Biochemist: An arginine on a target loop sits at this binding site, beside a stretch of helical surface. The target is a DUF2513 domain-containing protein from Ligilactobacillus salivarius, and the binder is a nanobody, numbered sequentially rather than by an antibody scheme.

The target sequence is: MTPENYFNLCNLLIKTINDFYIRDRDTLLLKIKNNDLIVTLSKEISPLMLEQQIDNILMDMINIGLINGSATSTKMRPIFTFRGLTSKGMEYISSINSNTIKNKMKKAIHDEGLPLTIPSLLKVLGKTIC

The starting nanobody is: QVQLQESGGGLVQAGGSLRLSCAAAGRSVSDFTMGWFRQAPGKEREFVGTMNRILGSLYYADSVKGRFIISRDNAKNTVYLQMNSLKPEDTAVYYCAADKRDYFDGLDADYWGQGTQVTVSS

Co-folded model of the target and the binder:
């Protein structure tokens, strides 16, 4: 998965949860399944690998404090409950609504060679807006 | 409510191929996670694989990975199990199952077919 596609996927997930008041994983997936990015990624890396990436992103967003919710690991798949965004999550959405900031983040992620992770995105965001 | 009917079983030589069909009536197969299970003589029914409802993710038991392929034809309201490189150990009654959960691999599925016999001779 390219850095740009990873960033766009993260933004799709957090915006969808916020804008449509999504409360669980299956409702989230149903909402986004026909989105052009999701269709493209499903073909590029398979539906299974895409679901695993989405689960990892959602767990990270809860653990780092962008999404108010819980993730419970099971032997099959994580179980998620979403209770909206934190103030930190709302600040993230506000920041990426600027195309200037969004493009600077994409370039910085690519140039620095950082892991495609939520902590890396937030580190880059802090650099960009400060 | 959905009714499931398997077909396409039979006798095949080891190394051969066979395609099973699971025709659904009453509701669309796309409304469910569709699964395949099998039961050999004297053994418990075991998971073979699933196609998940929402994104169509494919899961397979380790014993069949790379040999069995699940597919779907929405126009015919049918799910298939393509079985390649068959072994005598694959001899079993094969069952189709449907459930509204996005994933299941247990015997607690909502709907079951009657089964179709597959026999692999050496």

How do they meet?

Structural biologist: Every structure and binding outcome here is computed, not measured. The binder's CDR2 lies against the helices, while Asp102 in CDR3 forms salt bridges with that arginine, target Arg77, and with target Arg25. Each candidate is compared with the parent sequence, meaning the best design so far.

Biochemist: What does Y59E do?

Structural biologist: Binder Tyr59, in CDR2, rests against target Leu48. With glutamate, predicted affinity falls sharply, and no reliable binding pose emerges. Losing the ring's nonpolar contact may be more than this starting interface can afford.

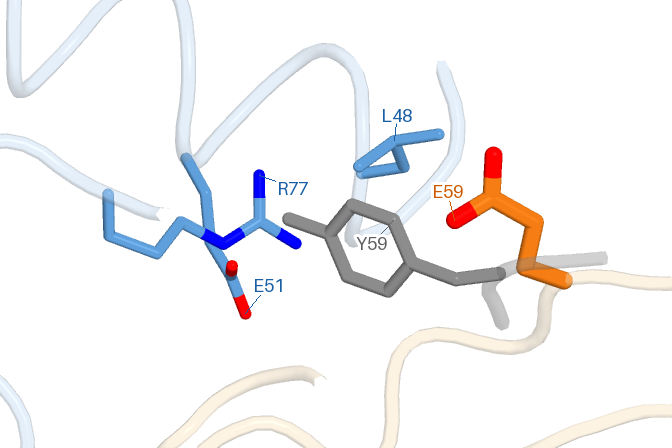
Y59E, with the old side chain in gray, the new one in orange, and target Leu48, Glu51 and Arg77 in blue. Only one of the repeated predictions is pictured each time, with dashes for its possible hydrogen bonds; only those that persist from model to model count as bonds in the text.

Biochemist: And F104L, in CDR3?

Structural biologist: Binder Phe104 has no consistent target contact, yet the mutation is predicted to diminish binding. The nanobody's placement becomes uncertain, and the contacts don't explain why.

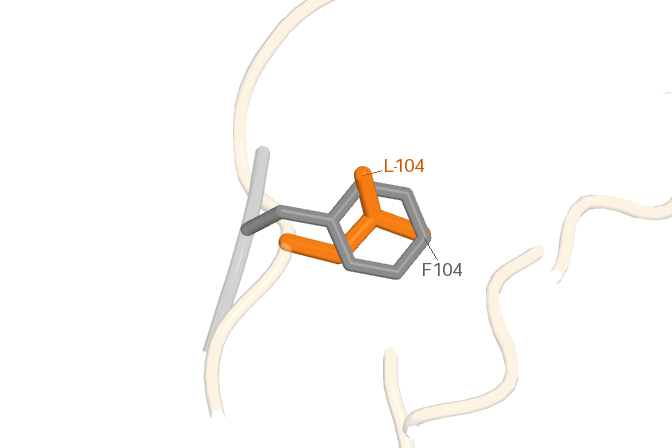
F104L overlaid on the parent's pose, with no target residue near enough to draw.

Biochemist: What about L55F together with Y59E?

Structural biologist: Binder Leu55, in CDR2, lies against target Lys33 and Glu51, and binder Tyr59 against target Leu48. Predicted affinity falls steeply, leaving no trustworthy pose. Y59E does that alone, so we learn little about the phenylalanine.

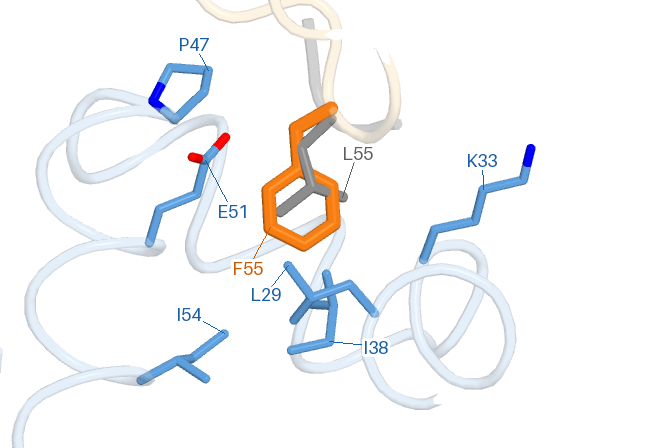
L55F among target Leu29, Lys33, Ile38, Pro47, Glu51 and Ile54.

Biochemist: How does L55N fare?

Structural biologist: It puts a polar amide where leucine meets target Lys33 and Glu51, and is predicted to be very damaging. No convincing complex forms. Those charged residues have nonpolar stems, which leucine probably covers better.

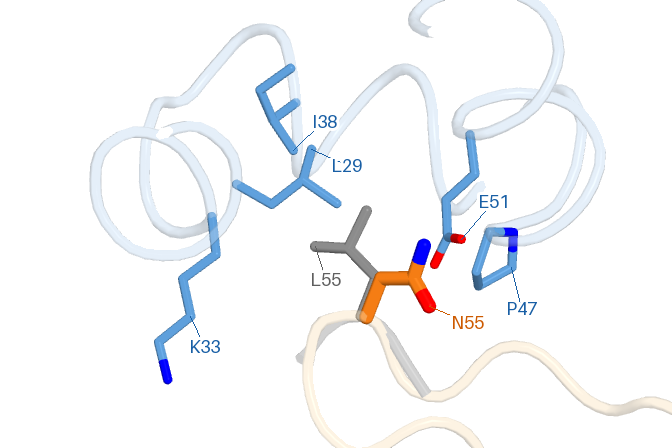
L55N overlaid on the parent's pose, near target Leu29, Lys33 and Glu51.

Biochemist: And L55G?

Structural biologist: That removes the side chain touching target Lys33 and Glu51 altogether. Predicted affinity falls a long way, and the pose is unresolved. Glycine gives up the packing and may also loosen the loop.

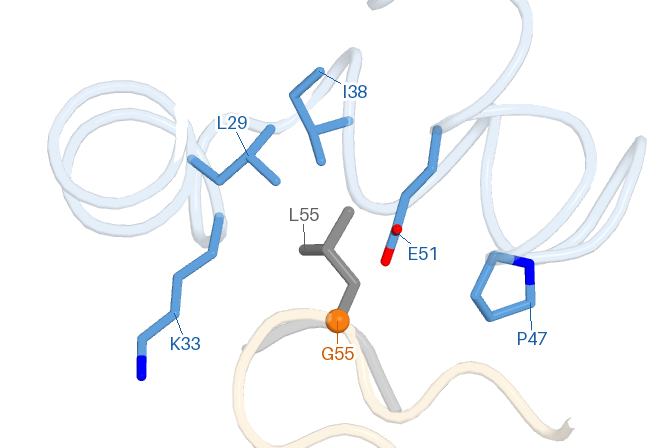
L55G overlaid on the parent's pose, near target Lys33, Ile38 and Glu51.

Biochemist: What about L55I?

Structural biologist: The residue facing target Lys33 and Glu51 keeps its size and hydrophobicity, but the change is predicted to diminish binding greatly. There is no dependable pose. Shape seems to matter, and isoleucine's branch next to the backbone may fit poorly.

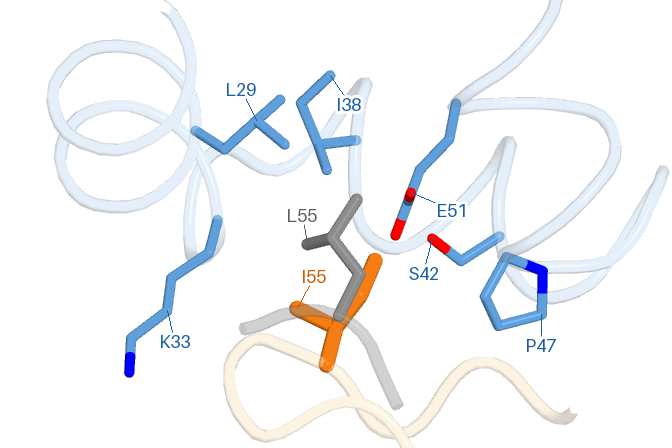
L55I overlaid on the parent's pose, near target Lys33, Ile38, Ser42 and Glu51.

Biochemist: What happens with N52Y and L55F?

Structural biologist: Binder Asn52, in CDR2, only grazes target Glu51 and Arg77, while binder Leu55 touches target Lys33 and Glu51. The pair is predicted to boost binding greatly, and this candidate becomes the parent sequence.

The new Tyr52 lies against target Arg77. Phe55 keeps leucine's partners and also reaches target Leu29, Ile38, Leu50 and Ile54. Binder Phe47, in the framework, and Tyr59 pick up target Met76 as binder Tyr103 lets it go, and binder Asp102 gains a backbone hydrogen bond to target Asp26. Plausibly the phenylalanine fills a hydrophobic pocket while the tyrosine offers arginine a broad aromatic surface, though this candidate can't separate their contributions.

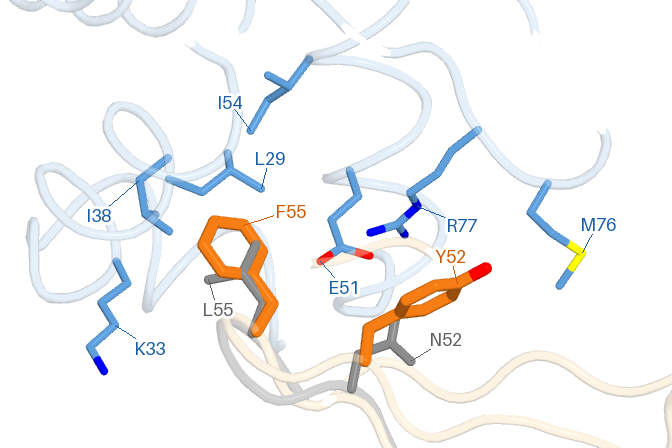
N52Y and L55F with target Leu29, Lys33, Ile38, Glu51, Ile54, Met76 and Arg77.

Biochemist: What does I54M do in the binder's CDR2?

Structural biologist: The binder's own Ile54 nestles against target Asp26, Leu29 and Leu30. Methionine is predicted to be severely damaging, and the complex becomes uncertain. A longer, more flexible chain may not reproduce isoleucine's compact fit on the helix.

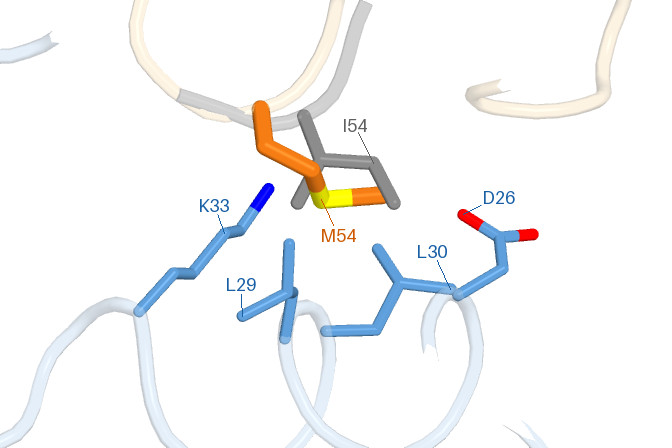
I54M beside target Asp26, Leu29, Leu30 and Lys33.

Biochemist: And Y103L?

Structural biologist: Binder Tyr103, in CDR3, now touches target Arg77 and Ile79. Leucine is predicted to be tolerated, with about the same affinity, so the parent sequence stays. It keeps those partners and adds target Thr74, suggesting that this packing doesn't require a ring.

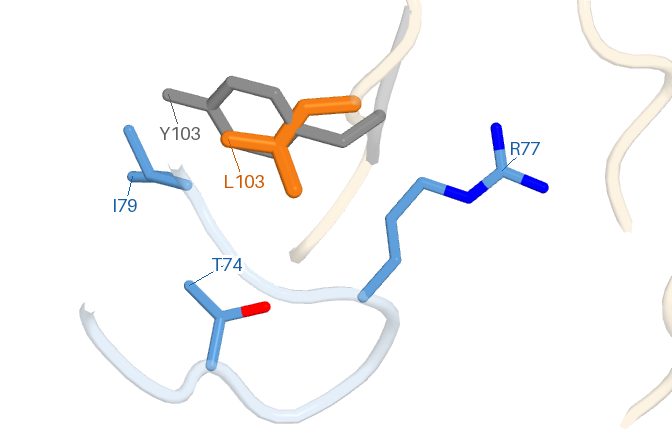
Y103L beside target Thr74, Arg77 and Ile79.

Biochemist: How about F55V with D102N?

Structural biologist: Binder Phe55 occupies the helical pocket. Binder Asp102 pairs with target Arg25 and Arg77, although it also sits near the like charges of target Asp26 and Glu51. Predicted affinity falls sharply, with no credible pose. Valine may underfill the pocket, and asparagine cannot make salt bridges, so either could be responsible.

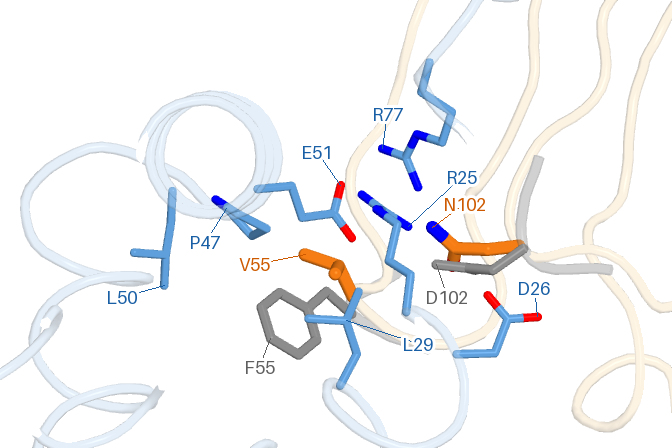
F55V and D102N overlaid on the parent's pose, near target Arg25, Asp26, Leu29, Glu51 and Arg77.

Biochemist: And F55W with D105W?

Structural biologist: These replace the pocket phenylalanine and CDR3's Asp105, which touches target Thr74. Together they are predicted to diminish binding severely, and the nanobody has no clear placement. Tryptophan could be too bulky at either site.

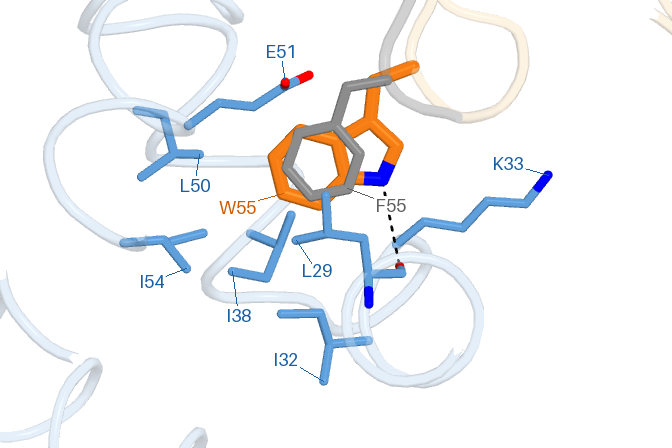
F55W among target Leu29, Ile32, Lys33, Ile38, Leu50, Glu51 and Ile54.

Biochemist: What do T50D and Y59I do?

Structural biologist: In CDR2, Thr50 just brushes target Met76, and Tyr59 rests on it. Predicted affinity falls, even though the new Asp50 forms a salt bridge with target Arg77 and Ile59 meets target Leu48, Met76 and Arg77. Binder Tyr52 also gains hydrogen bonds to target Arg25 and Asp26, and contact with Leu29.

However, binder Phe55 loses target Ile54, and binder Asp102 loses its backbone hydrogen bond to target Asp26, while escaping the charge of target Glu51. Perhaps the interface shifts at the expense of its anchors, a cost that new contacts need not repay.

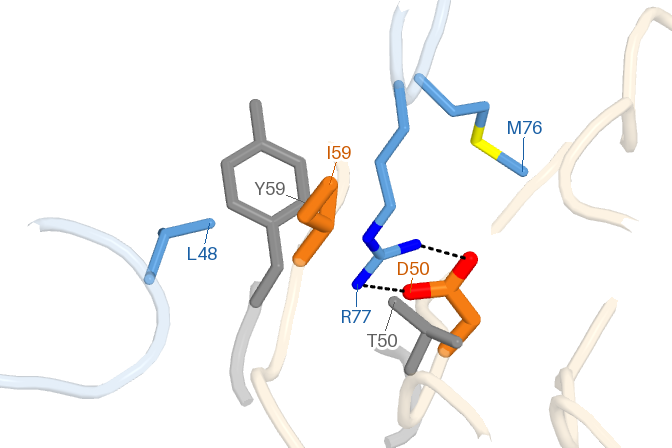
T50D and Y59I with target Leu48, Met76 and Arg77.

Biochemist: What about Y52N with S57F?

Structural biologist: Binder Tyr52 leans on target Arg77. Ser57, also in CDR2, tucks against target Pro47 and Leu48 and hydrogen-bonds to Glu51. The pair is predicted to be highly damaging, and no reliable pose remains. It removes the ring beside the arginine and puts bulk where a small hydroxyl fits, and either might hurt.

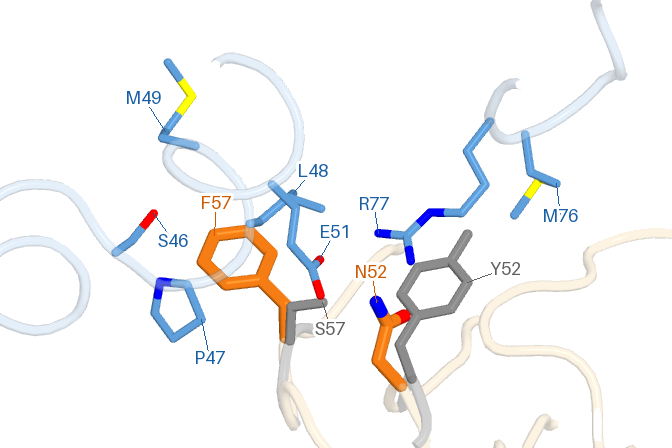
Y52N and S57F overlaid on the parent's pose, near target Pro47, Leu48, Glu51 and Arg77.

Biochemist: How does Y59F fare?

Structural biologist: Binder Tyr59, against target Met76, loses only its hydroxyl. Predicted affinity is essentially unchanged, and the parent sequence stays. Phe59 touches target Leu48 and Met76, and binder Tyr103 adds target Thr74. The hydroxyl appears dispensable.

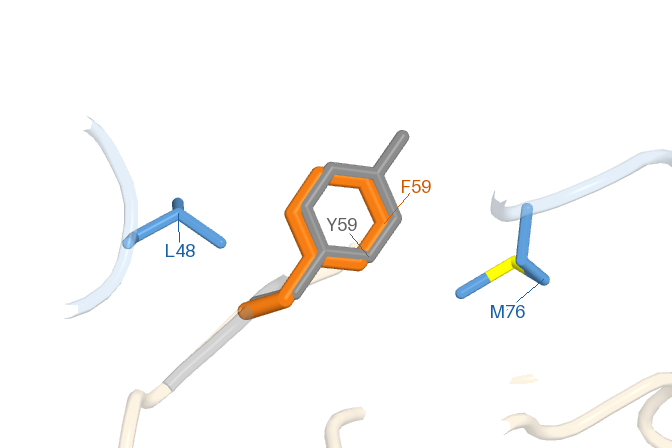
Y59F beside target Leu48 and Met76.

Biochemist: And Y59E on this parent sequence?

Structural biologist: It replaces the ring on target Met76 with a carboxylate-bearing chain. Here it is predicted to be advantageous, and it is carried forward. Glu59 lies against target Leu48 without a salt bridge, so its contacts don't readily explain the gain.

The same mutation is predicted to be very damaging in the starting design; perhaps a better-anchored CDR2 no longer needs that ring. This candidate also differs from the earlier L55F and Y59E pair only by Tyr52, which isolates that tyrosine's large predicted benefit in this setting.

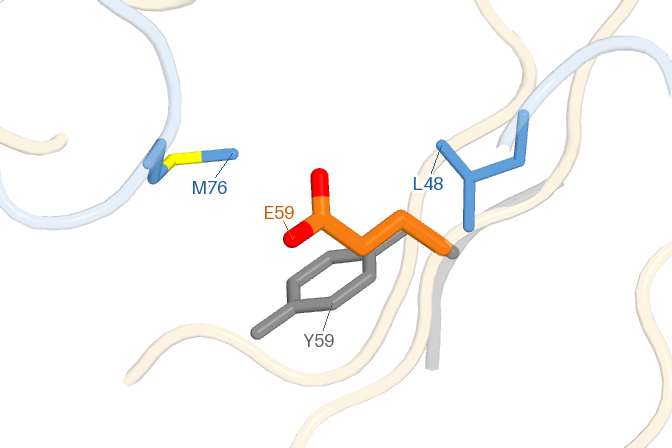
Y59E beside target Leu48 and Met76.

Biochemist: What does F104L do here?

Structural biologist: Binder Phe104 now contacts target Met76. With leucine, predicted affinity rises, and the mutation joins the parent sequence. Leu104 only skims the methionine, while binder Tyr103 regains contact with it. The smaller side chain may let CDR3 settle in this arrangement, an advantage it apparently lacks in the starting design.

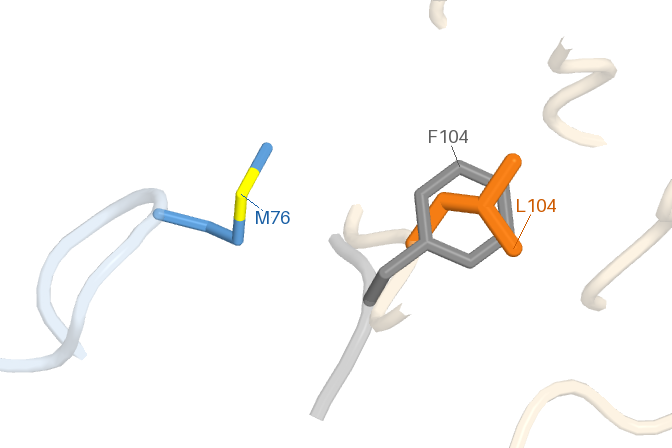
F104L beside target Met76.

Biochemist: What about Y52G with Y103S?

Structural biologist: Both binder tyrosines touch target Arg77, and Tyr103 also meets target Thr74 and Met76. Predicted affinity falls steeply. Gly52 makes no lasting contact, while Ser103 retains target Met76 and Arg77.

That arginine loses its hydrogen bond with binder Ser57, along with its salt bridge and backbone hydrogen bond with binder Asp102. New salt bridges, from binder Arg53 to target Asp26 and binder Glu59 to target Arg77, don't compensate. The larger side chains probably help hold the arginine among its polar partners.

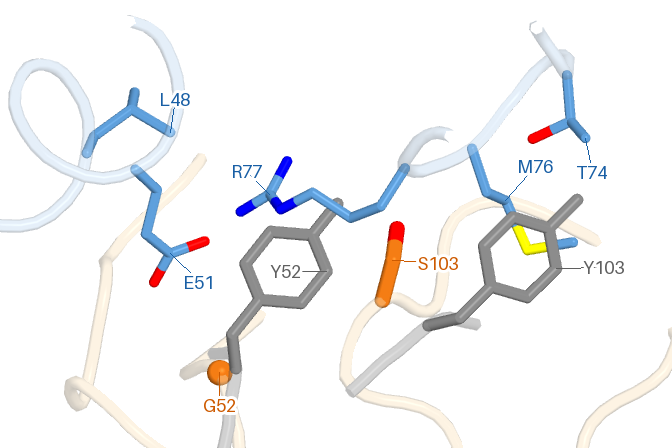
Y52G and Y103S with target Leu48, Glu51, Thr74, Met76 and Arg77.

Biochemist: Which design comes out best overall?

Structural biologist: The one carrying N52Y, L55F, Y59E and F104L. Its interface is modelled with confidence, and its predicted binding is far better than the starting design's.

Its sequence is: QVQLQESGGGLVQAGGSLRLSCAAAGRSVSDFTMGWFRQAPGKEREFVGTMYRIFGSLEYADSVKGRFIISRDNAKNTVYLQMNSLKPEDTAVYYCAADKRDYLDGLDADYWGQGTQVTVSS

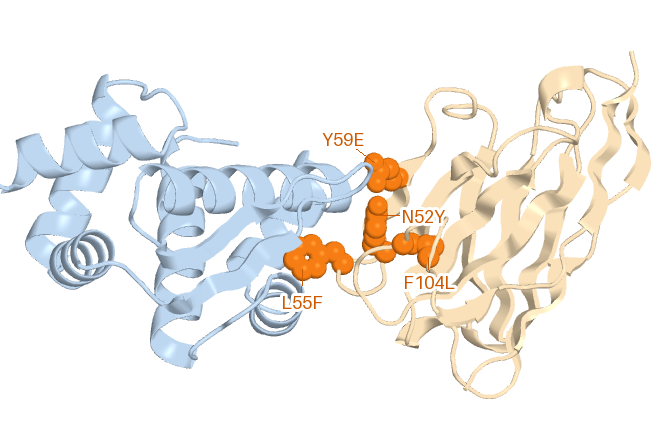
The whole final complex, with the target in pale blue, the binder in pale orange and the side chains that differ from the start as orange spheres.

Biochemist: So what does this target want from a binder?

Structural biologist: The predictions favor closely fitted hydrophobic side chains on the helices: binder Ile54 against target Leu29 and Leu30, and binder Phe55 in the pocket lined by target Leu29, Ile38, Leu50 and Ile54. Around target Arg77, they favor a binder with an aromatic Tyr52, a small hydrogen-bonding Ser57 and an acidic Asp102, although the serine and aspartate are changed only in paired mutations. Binder position 103 accepts tyrosine or leucine, while Glu59 and Leu104 are favored only in designs that already carry Tyr52 and Phe55.

They argue against methionine at binder position 54 and against tiny, polar or beta-branched residues at 55. Less certainly, because the mutations come in pairs, they disfavor tryptophan at 55 or 105, bulk at 57, Asp50 with Ile59, and removing the packing or negative charge around target Arg77.